# Shaping an antibody interface against tubulin-specific chaperone A

Our target is an arthropod tubulin-specific chaperone A: MADPRVRQIFIKSGVVKRYAKEKISYEKEAEKEKQRLEKFRRENRDEHDIKKQEEVIQENLMMIPDCQRKLRAAYDELNDMLKNEKDLEEKDEYIKAKDVLKEAEPELA

Our starting binder is an antibody Fv: VH: EVKLEESGGGLVQPGGSMKLSCVASGFSFSLFVMNWVRQSPEKGLEWVAEILSTSDEDVTYYAESVKGRFTISSDKSKRSVYLQMNNLRAEDTGIYFCSLRRLSFLYWGQGTLVTVSS VL: QAVVTQESALTTSPGETVTLTCRSSTGAVTPGQGANWVQEKPDHLFTGLIGGTSKRAPGVPARFSGSLIGDKAALTITGAQTDDEAIYFCALEYPNGRVFGGGTKLTVL

Computed backbone of the complex, before any changes:
Amino acid sequence: MADPRVRQIFIKSGVVKRYAKEKISYEKEAEKEKQRLEKFRRENRDEHDIKKQEEVIQENLMMIPDCQRKLRAAYDELNDMLKNEKDLEEKDEYIKAKDVLKEAEPELA
Amino acid sequence: EVKLEESGGGLVQPGGSMKLSCVASGFSFSLFVMNWVRQSPEKGLEWVAEILSTSDEDVTYYAESVKGRFTISSDKSKRSVYLQMNNLRAEDTGIYFCSLRRLSFLYWGQGTLVTVSS
Amino acid sequence: QAVVTQESALTTSPGETVTLTCRSSTGAVTPGQGANWVQEKPDHLFTGLIGGTSKRAPGVPARFSGSLIGDKAALTITGAQTDDEAIYFCALEYPNGRVFGGGTKLTVL
Repeated sequence: MADPRVRQIFIKSGVVKRYAKEKISYEKEAEKEKQRLEKFRRENRDEHDIKKQEEVIQENLMMIPDCQRKLRAAYDELNDMLKNEKDLEEKDEYIKAKDVLKEAEPELA
Repeated sequence: EVKLEESGGGLVQPGGSMKLSCVASGFSFSLFVMNWVRQSPEKGLEWVAEILSTSDEDVTYYAESVKGRFTISSDKSKRSVYLQMNNLRAEDTGIYFCSLRRLSFLYWGQGTLVTVSS
Repeated sequence: QAVVTQESALTTSPGETVTLTCRSSTGAVTPGQGANWVQEKPDHLFTGLIGGTSKRAPGVPARFSGSLIGDKAALTITGAQTDDEAIYFCALEYPNGRVFGGGTKLTVL
């Protein structure tokens, strides 16, 4: 079996990728729903339709802080591990993990 | 309040196929994370598949034991998530639950029994 | 290939504090693995209790708490009640999905 540290890097990388994808997805959906609300207002849609759309937006917005908390935790764990395990820097898993951190970093804000 | 109802289970022979359904209510069905989890006496709870359903495309994940045989999908117009199960084996026997992950919590349906036996 | 291990059975008494644990075969359980705790009562009634290691689901009594203790995830019931008698499963996130433990049967006498 491979070095346990290499296995841990692989696991932590996969978790970061999953949480980053979720966070991006929630943000894209929230933006689409905000655009739909603006369209409803321009069309003078019924008050019920406006209120329902506002509720959908709020529901999606609640998901984002939860995703960010999970992503931040996973990101920091991977980042710290790579700093502590530099002797593995030539391993494929280490190199891929650096890429994962780079791709996920914009999603931390 | 989240409600999930599974259906479609029953008796099927090895090598056969079956499609499970999960109808959902109580939350926005625009974007969600839904899982299929099965329970058997031999293996306890076993995660089977996950779908992150988005407006652009769905992202799916499968347990190694079901890859290539099972397909998770959704139909937002019907507020439904499906599990298409092909080439069924005796080891696939169990109670299948759909499970929603929302704000880090798991919500569960009541399950549908799948029996794979000759 | 990850295996998640829990005590098979524990016995406690009303009013006592009991702690259930959840161990990963791949190493220490980390915050990024987002430990979940689920209660099963008769006729396959599943209820989510804890998500994201320590976040209590709405409506779950305050006597249930989640944490990391050492290299394990833990569910602590402070002041156990007779209706807490159930099977408790933990689940941990991995790159390819999540893995459930074998469950702990808690008896309250």

Antibody residues carry HC or LC, for heavy or light chain, and are numbered sequentially along each chain. Residues without that label belong to the target. Every structure and effect we discuss is computed, and none is measured.

The site is helical and rich in charge. The heavy chain meets acidic Glu22, Glu29, Glu59 and Asp66, along with Tyr26 and Met63. The light chain covers Ile11, Tyr19 and Glu77, and both chains form salt bridges with Arg18. Each variant is compared with the best design so far, which we call the parent sequence.

## 1. LC Gly32 and LC Pro95

We begin with LC glycine 32 to histidine and LC proline 95 to methionine, which we flag for a predicted affinity loss. The LC Gly32 backbone hydrogen-bonds to Tyr19 and Glu77, whereas histidine only grazes Lys70 and Ala73. LC Pro95 rests on Phe10, Ile11 and Gly14, but methionine lies against Val15 and Glu77 as the antibody shifts. Either change could disturb the loops' fit.

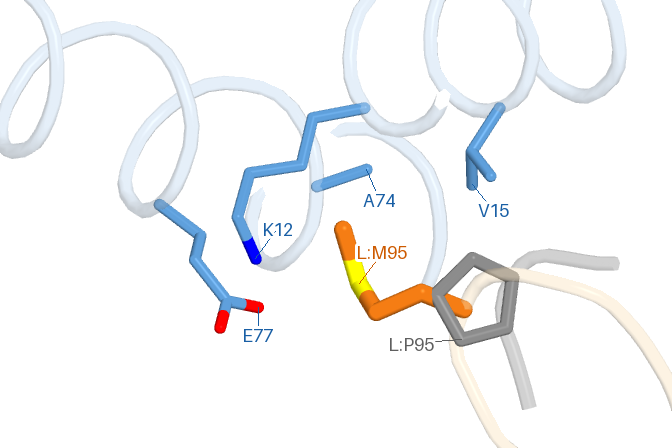
LC proline 95 to methionine near Lys12, Val15, Ala74 and Glu77, with the old binder laid onto the new pose; close-ups show old side chains gray, new ones orange and target residues blue. Throughout, dashed lines are the polar contacts of just the one model drawn; some don't hold up in repeat predictions, and the text doesn't count them.

## 2. HC Ser55

HC serine 55 to arginine appears to improve predicted binding. Serine hydrogen-bonds to Glu29 and Lys32. Arginine lies along Glu29, Glu33 and Arg36 and forms salt bridges with the glutamates. A long, positive side chain probably suits this acidic patch well enough to outweigh repulsion from Arg36. We carry it forward.

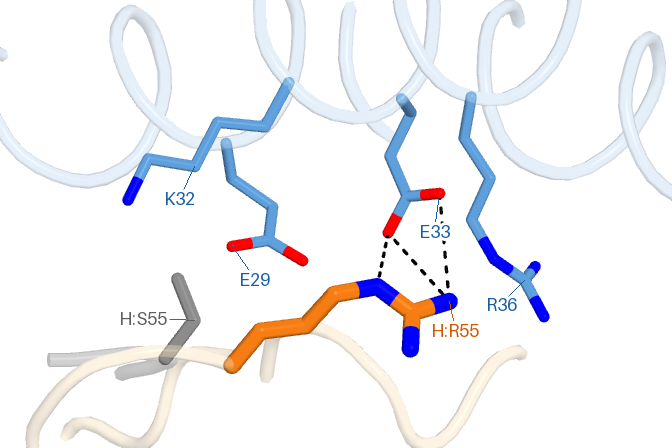
HC serine 55 to arginine, with Glu29, Lys32, Glu33 and Arg36.

## 3. HC Leu31 and LC Pro31

With HC leucine 31 to valine and LC proline 31 to tyrosine, the modelled interaction is reinforced. Valine keeps leucine's contacts with Tyr26 and Glu29 and also meets Ser25. Where proline only brushes the target, tyrosine rests on Ala73 and its backbone hydrogen-bonds to Glu77. We cannot divide the credit, and both changes enter the parent sequence.

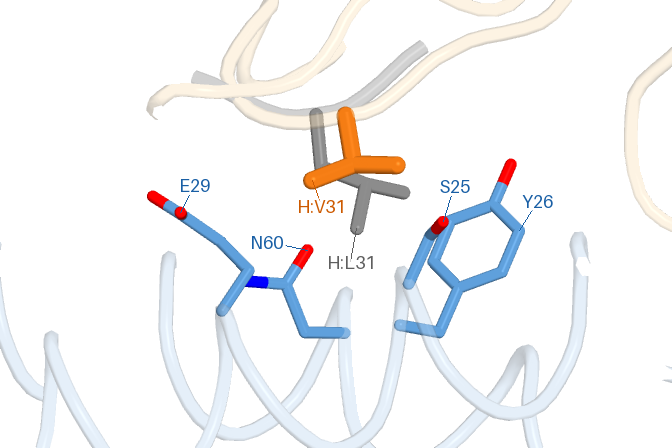
HC leucine 31 to valine, with Ser25, Tyr26, Glu29 and Asn60.

## 4. HC Leu52

For the binder carrying HC leucine 52 to isoleucine, predicted association is on par with the parent sequence. Leucine spans Lys21, Glu22 and Ser25, while isoleucine keeps only Glu22. New hydrogen bonds from HC Ser30 to Glu29 and Glu33 may compensate. Leucine stays.

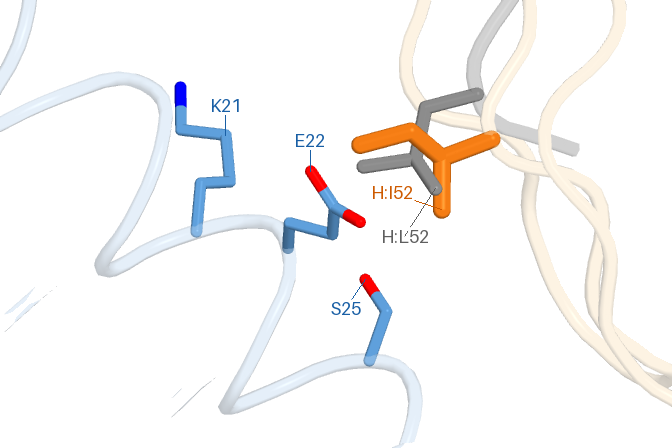
HC leucine 52 to isoleucine, with Lys21, Glu22 and Ser25.

## 5. LC Gly97

LC glycine 97 to glutamine raises a flag for a large predicted affinity loss. Both residues merely skim Arg18. Elsewhere, HC Leu52 leaves Ser25 and LC Glu93 leaves Tyr19, but that hardly explains so large a drop. Perhaps this loop needs a backbone shape that glycine adopts easily.

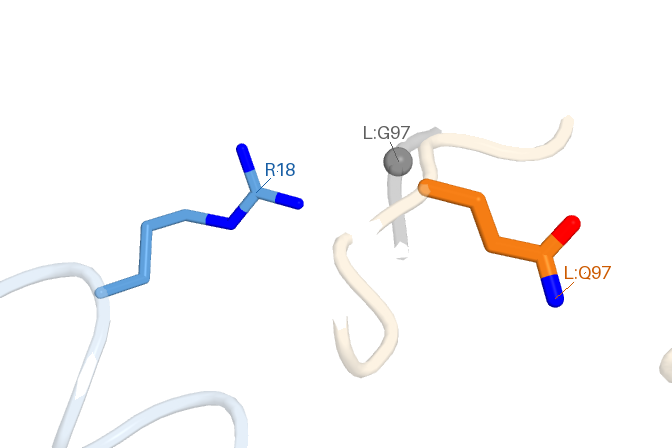
LC glycine 97 to glutamine, beside Arg18.

## 6. HC Leu103

HC leucine 103 to lysine appears to have no real effect on predicted binding. Both side chains lie against Met62, Met63 and Asp66. Lysine's hydrocarbon stem can presumably stand in for leucine, and its charge makes no salt bridge with Asp66. We keep leucine.

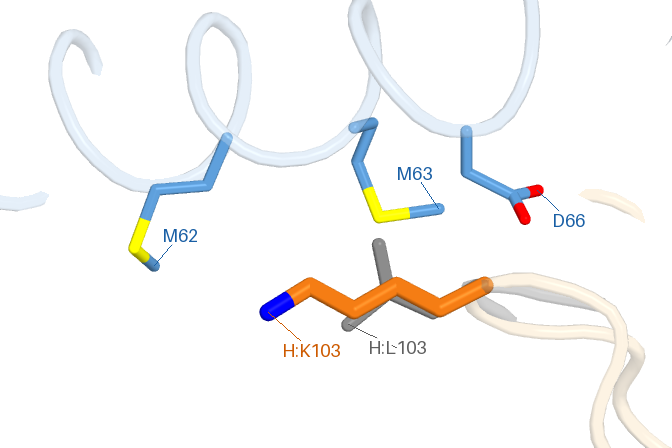
HC leucine 103 to lysine, with Met62, Met63 and Asp66.

## 7. HC Glu50 and LC Tyr94

After HC glutamate 50 to aspartate and LC tyrosine 94 to asparagine, the computed interaction is undermined. Aspartate retains the Arg18 salt bridge and no longer sits close to the like-charged Glu22. Small, polar asparagine, however, gives up the tyrosine's packing against Ile11. That lost hydrophobic contact is the likelier cause, though neither change is tested alone.

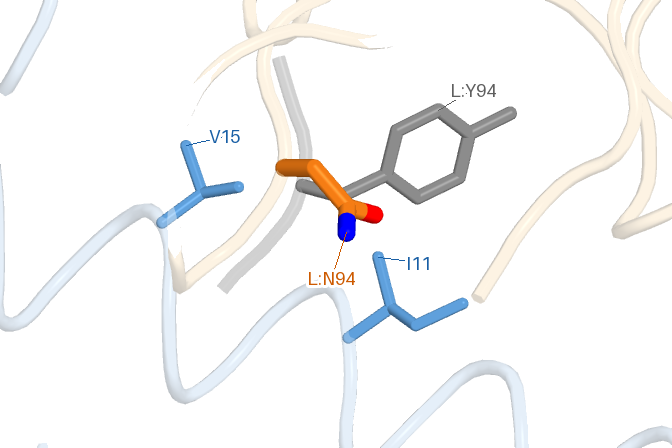
LC tyrosine 94 to asparagine, with Ile11 and Val15.

## 8. LC Gly34

For the binder carrying LC glycine 34 to glutamine, predicted association is favored over the parent sequence. Glycine scarcely reaches Tyr19, whereas glutamine settles against Tyr19 and Lys70, apparently filling spare room with a side chain suited to polar surroundings. Hydrogen bonds also appear from HC Ser30 to Glu33 and from the LC Gly97 backbone to Arg18. This becomes the parent sequence.

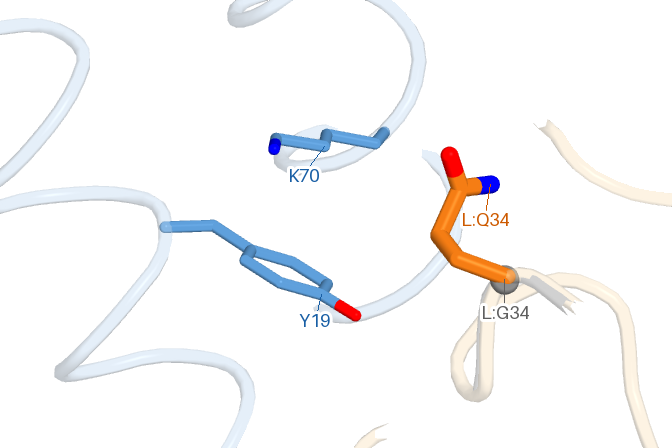
LC glycine 34 to glutamine, with Tyr19 and Lys70.

## 9. HC Val31

We flag HC valine 31 to serine as probably neutral for predicted affinity. Serine preserves the contacts with Tyr26 and Glu29 and adds a hydrogen bond to Asn60. Hydrogen bonds to Glu33, Glu77 and Arg18 disappear elsewhere, perhaps cancelling the benefit. Valine remains.

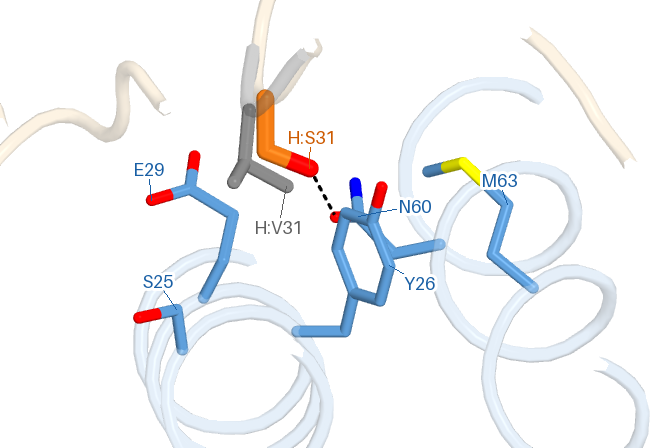
HC valine 31 to serine, with Ser25, Tyr26, Glu29, Asn60 and Met63.

## 10. LC Gln33

LC glutamine 33 to arginine appears to impair predicted binding. Glutamine has only a glancing contact with Tyr19. Arginine reaches Ile11, a hydrophobic residue that offers its charge no partner, and HC Ser30 loses its hydrogen bonds to Glu33 and Asn60. The extra contact seems a poor trade.

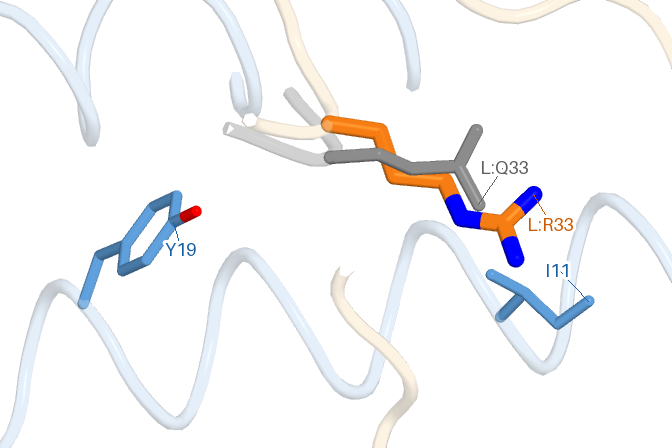
LC glutamine 33 to arginine, with Ile11 and Tyr19.

## 11. HC Leu52 and LC Tyr31

With HC leucine 52 to asparagine and LC tyrosine 31 to phenylalanine, the modelled interaction is severely undermined. Asparagine makes no lasting contact, abandoning leucine's place on Lys21, Glu22 and Ser25. The antibody binds in a different pose, with LC Phe31 against Phe40 and Gln53 and its backbone bond to Glu77 gone. Losing the leucine's hydrophobic surface or the tyrosine's hydroxyl could be responsible.

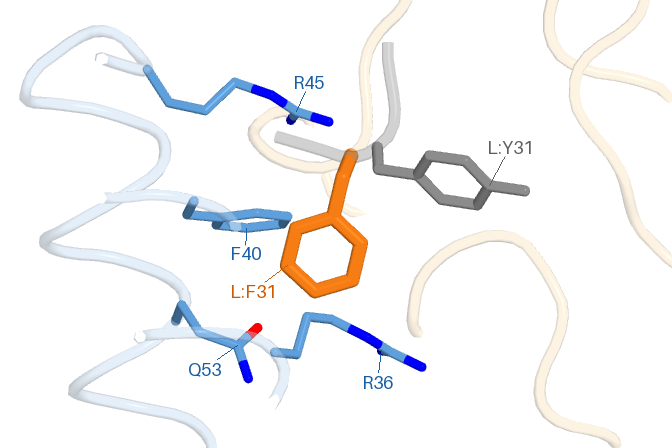
LC tyrosine 31 to phenylalanine near Arg36, Phe40, Arg45 and Gln53, with the old binder laid onto the new pose.

## 12. HC Leu103

For the binder carrying HC leucine 103 to phenylalanine, expected association matches the parent sequence. The ring keeps Met62 and Met63 but drops Asp66. As with lysine, the methionines seem to accept another large side chain without rewarding it, so leucine stays.

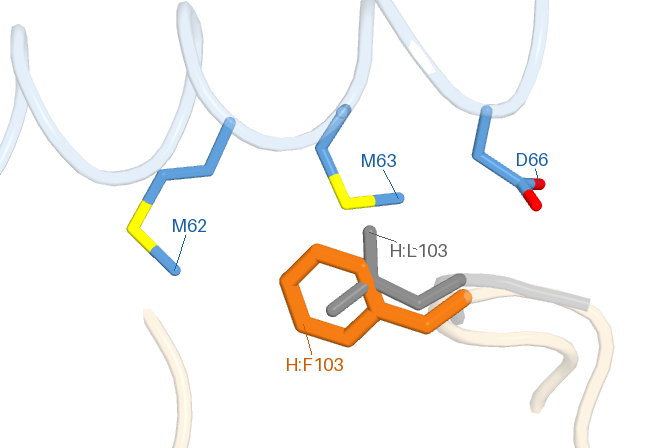
HC leucine 103 to phenylalanine, with Met62, Met63 and Asp66.

## 13. HC Glu57 and LC Glu93

Together, HC glutamate 57 to glutamine and LC glutamate 93 to aspartate draw a flag for a predicted affinity loss. Neutral glutamine loses the salt bridge to Lys21. The shorter aspartate trades its Arg18 salt bridge for a hydrogen bond and packing with Tyr19. HC Arg101 also parts from Glu22. These broken charge pairs plausibly explain the decline, though we cannot separate the changes.

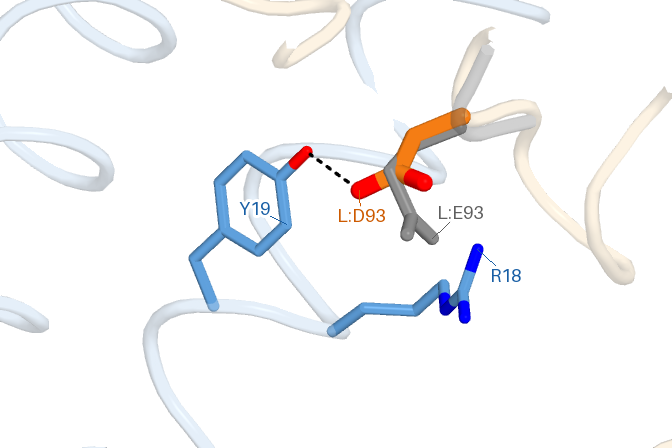
LC glutamate 93 to aspartate, with Arg18 and Tyr19.

## 14. HC Asp56

HC aspartate 56 to serine appears to leave predicted binding about the same. The salt bridge to Lys32 becomes a hydrogen bond, so a polar partner seems sufficient for this lysine. We retain aspartate.

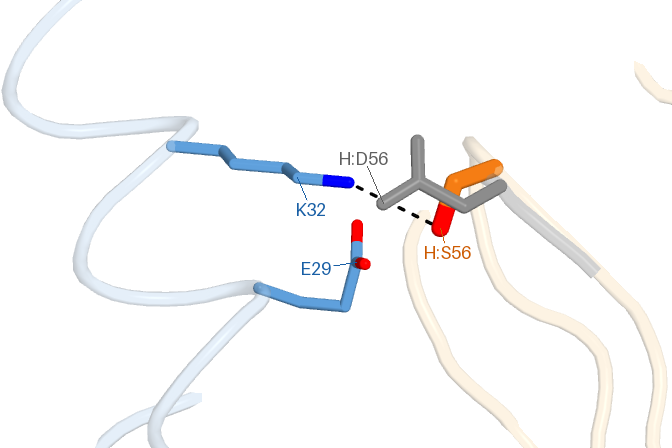
HC aspartate 56 to serine, with Glu29 and Lys32.

## 15. HC Arg102 and HC Leu103

Under HC arginine 102 to asparagine and HC leucine 103 to arginine, the computed interaction is essentially undisturbed. HC Asn102 still touches Met63 but lacks the Glu59 salt bridge. HC Arg103 takes over leucine's contacts with Met62, Met63 and Asp66. The bridge may be dispensable, or the new arginine may offset its loss. Neither change is kept.

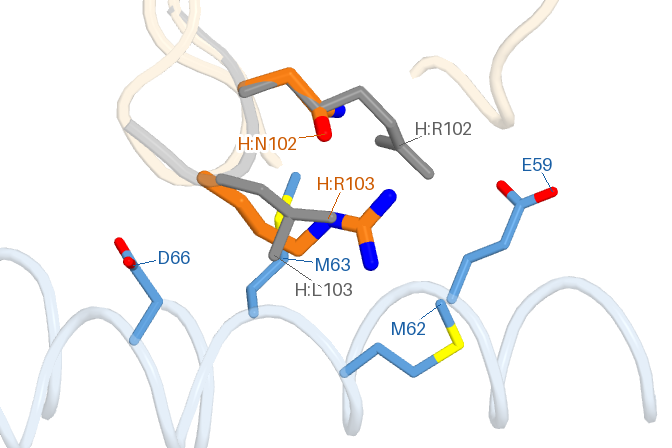
HC arginine 102 to asparagine and HC leucine 103 to arginine, with Glu59, Met62, Met63 and Asp66.

## 16. LC Gly32

For the binder carrying LC glycine 32 to serine, predicted association is level with the parent sequence. Serine preserves the backbone bonds to Tyr19 and Glu77, touches Ala74 and adds a side-chain hydrogen bond to Glu77, while LC Tyr31 loses its own bond there. A small residue seems to fit where the earlier histidine may not have. Glycine stays.

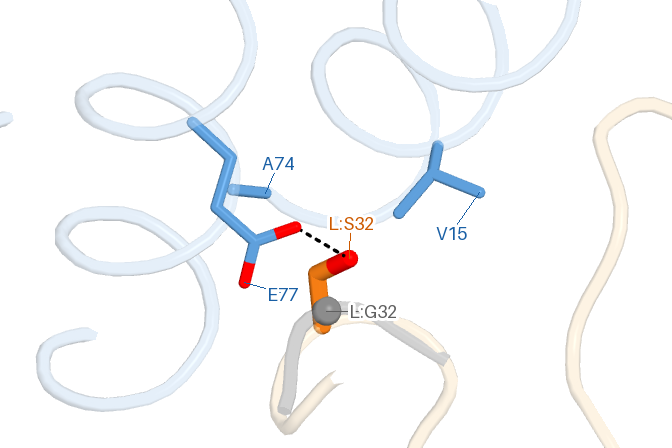
LC glycine 32 to serine, with Val15, Ala74 and Glu77.

## What the predictions favor

The best design is variant 8: VH: EVKLEESGGGLVQPGGSMKLSCVASGFSFSVFVMNWVRQSPEKGLEWVAEILSTRDEDVTYYAESVKGRFTISSDKSKRSVYLQMNNLRAEDTGIYFCSLRRLSFLYWGQGTLVTVSS VL: QAVVTQESALTTSPGETVTLTCRSSTGAVTYGQQANWVQEKPDHLFTGLIGGTSKRAPGVPARFSGSLIGDKAALTITGAQTDDEAIYFCALEYPNGRVFGGGTKLTVL

It carries HC Val31, HC Arg55, LC Tyr31 and LC Gln34. It is predicted to bind far better than the starting antibody, with a confidently modelled interface.

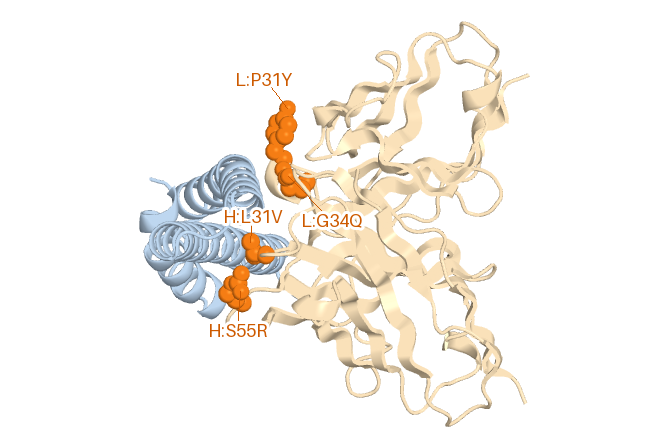
The final complex, with the target pale blue, the binder pale orange and side chains that differ from the start as orange spheres.

So what does this target want? The clearest predicted gains come from a long, positive side chain at HC 55, facing Glu29 and Glu33, and a glutamine at LC 34, against Tyr19 and Lys70. HC Val31 and LC Tyr31 are favored as a pair, although serine serves equally at HC 31.

Around those positions, the predictions favor keeping glycine at LC 97 and a small residue at LC 32, whose backbone bonds to Tyr19 and Glu77. Paired changes suggest, less firmly, keeping an aliphatic residue at HC 52 over Glu22, LC Tyr94 and LC Pro95 near Ile11, and glutamates at HC 57 and LC 93 for Lys21 and Arg18. There is more freedom at HC 103, where various large side chains cover the methionines, and at HC 56, where serine can replace the acid.

Above all, the predictions argue against glutamine at LC 97 and against combining asparagine at HC 52 with phenylalanine at LC 31. They also disfavor arginine at LC 33, a reminder that a new charge seems most useful where the target offers it an opposite one.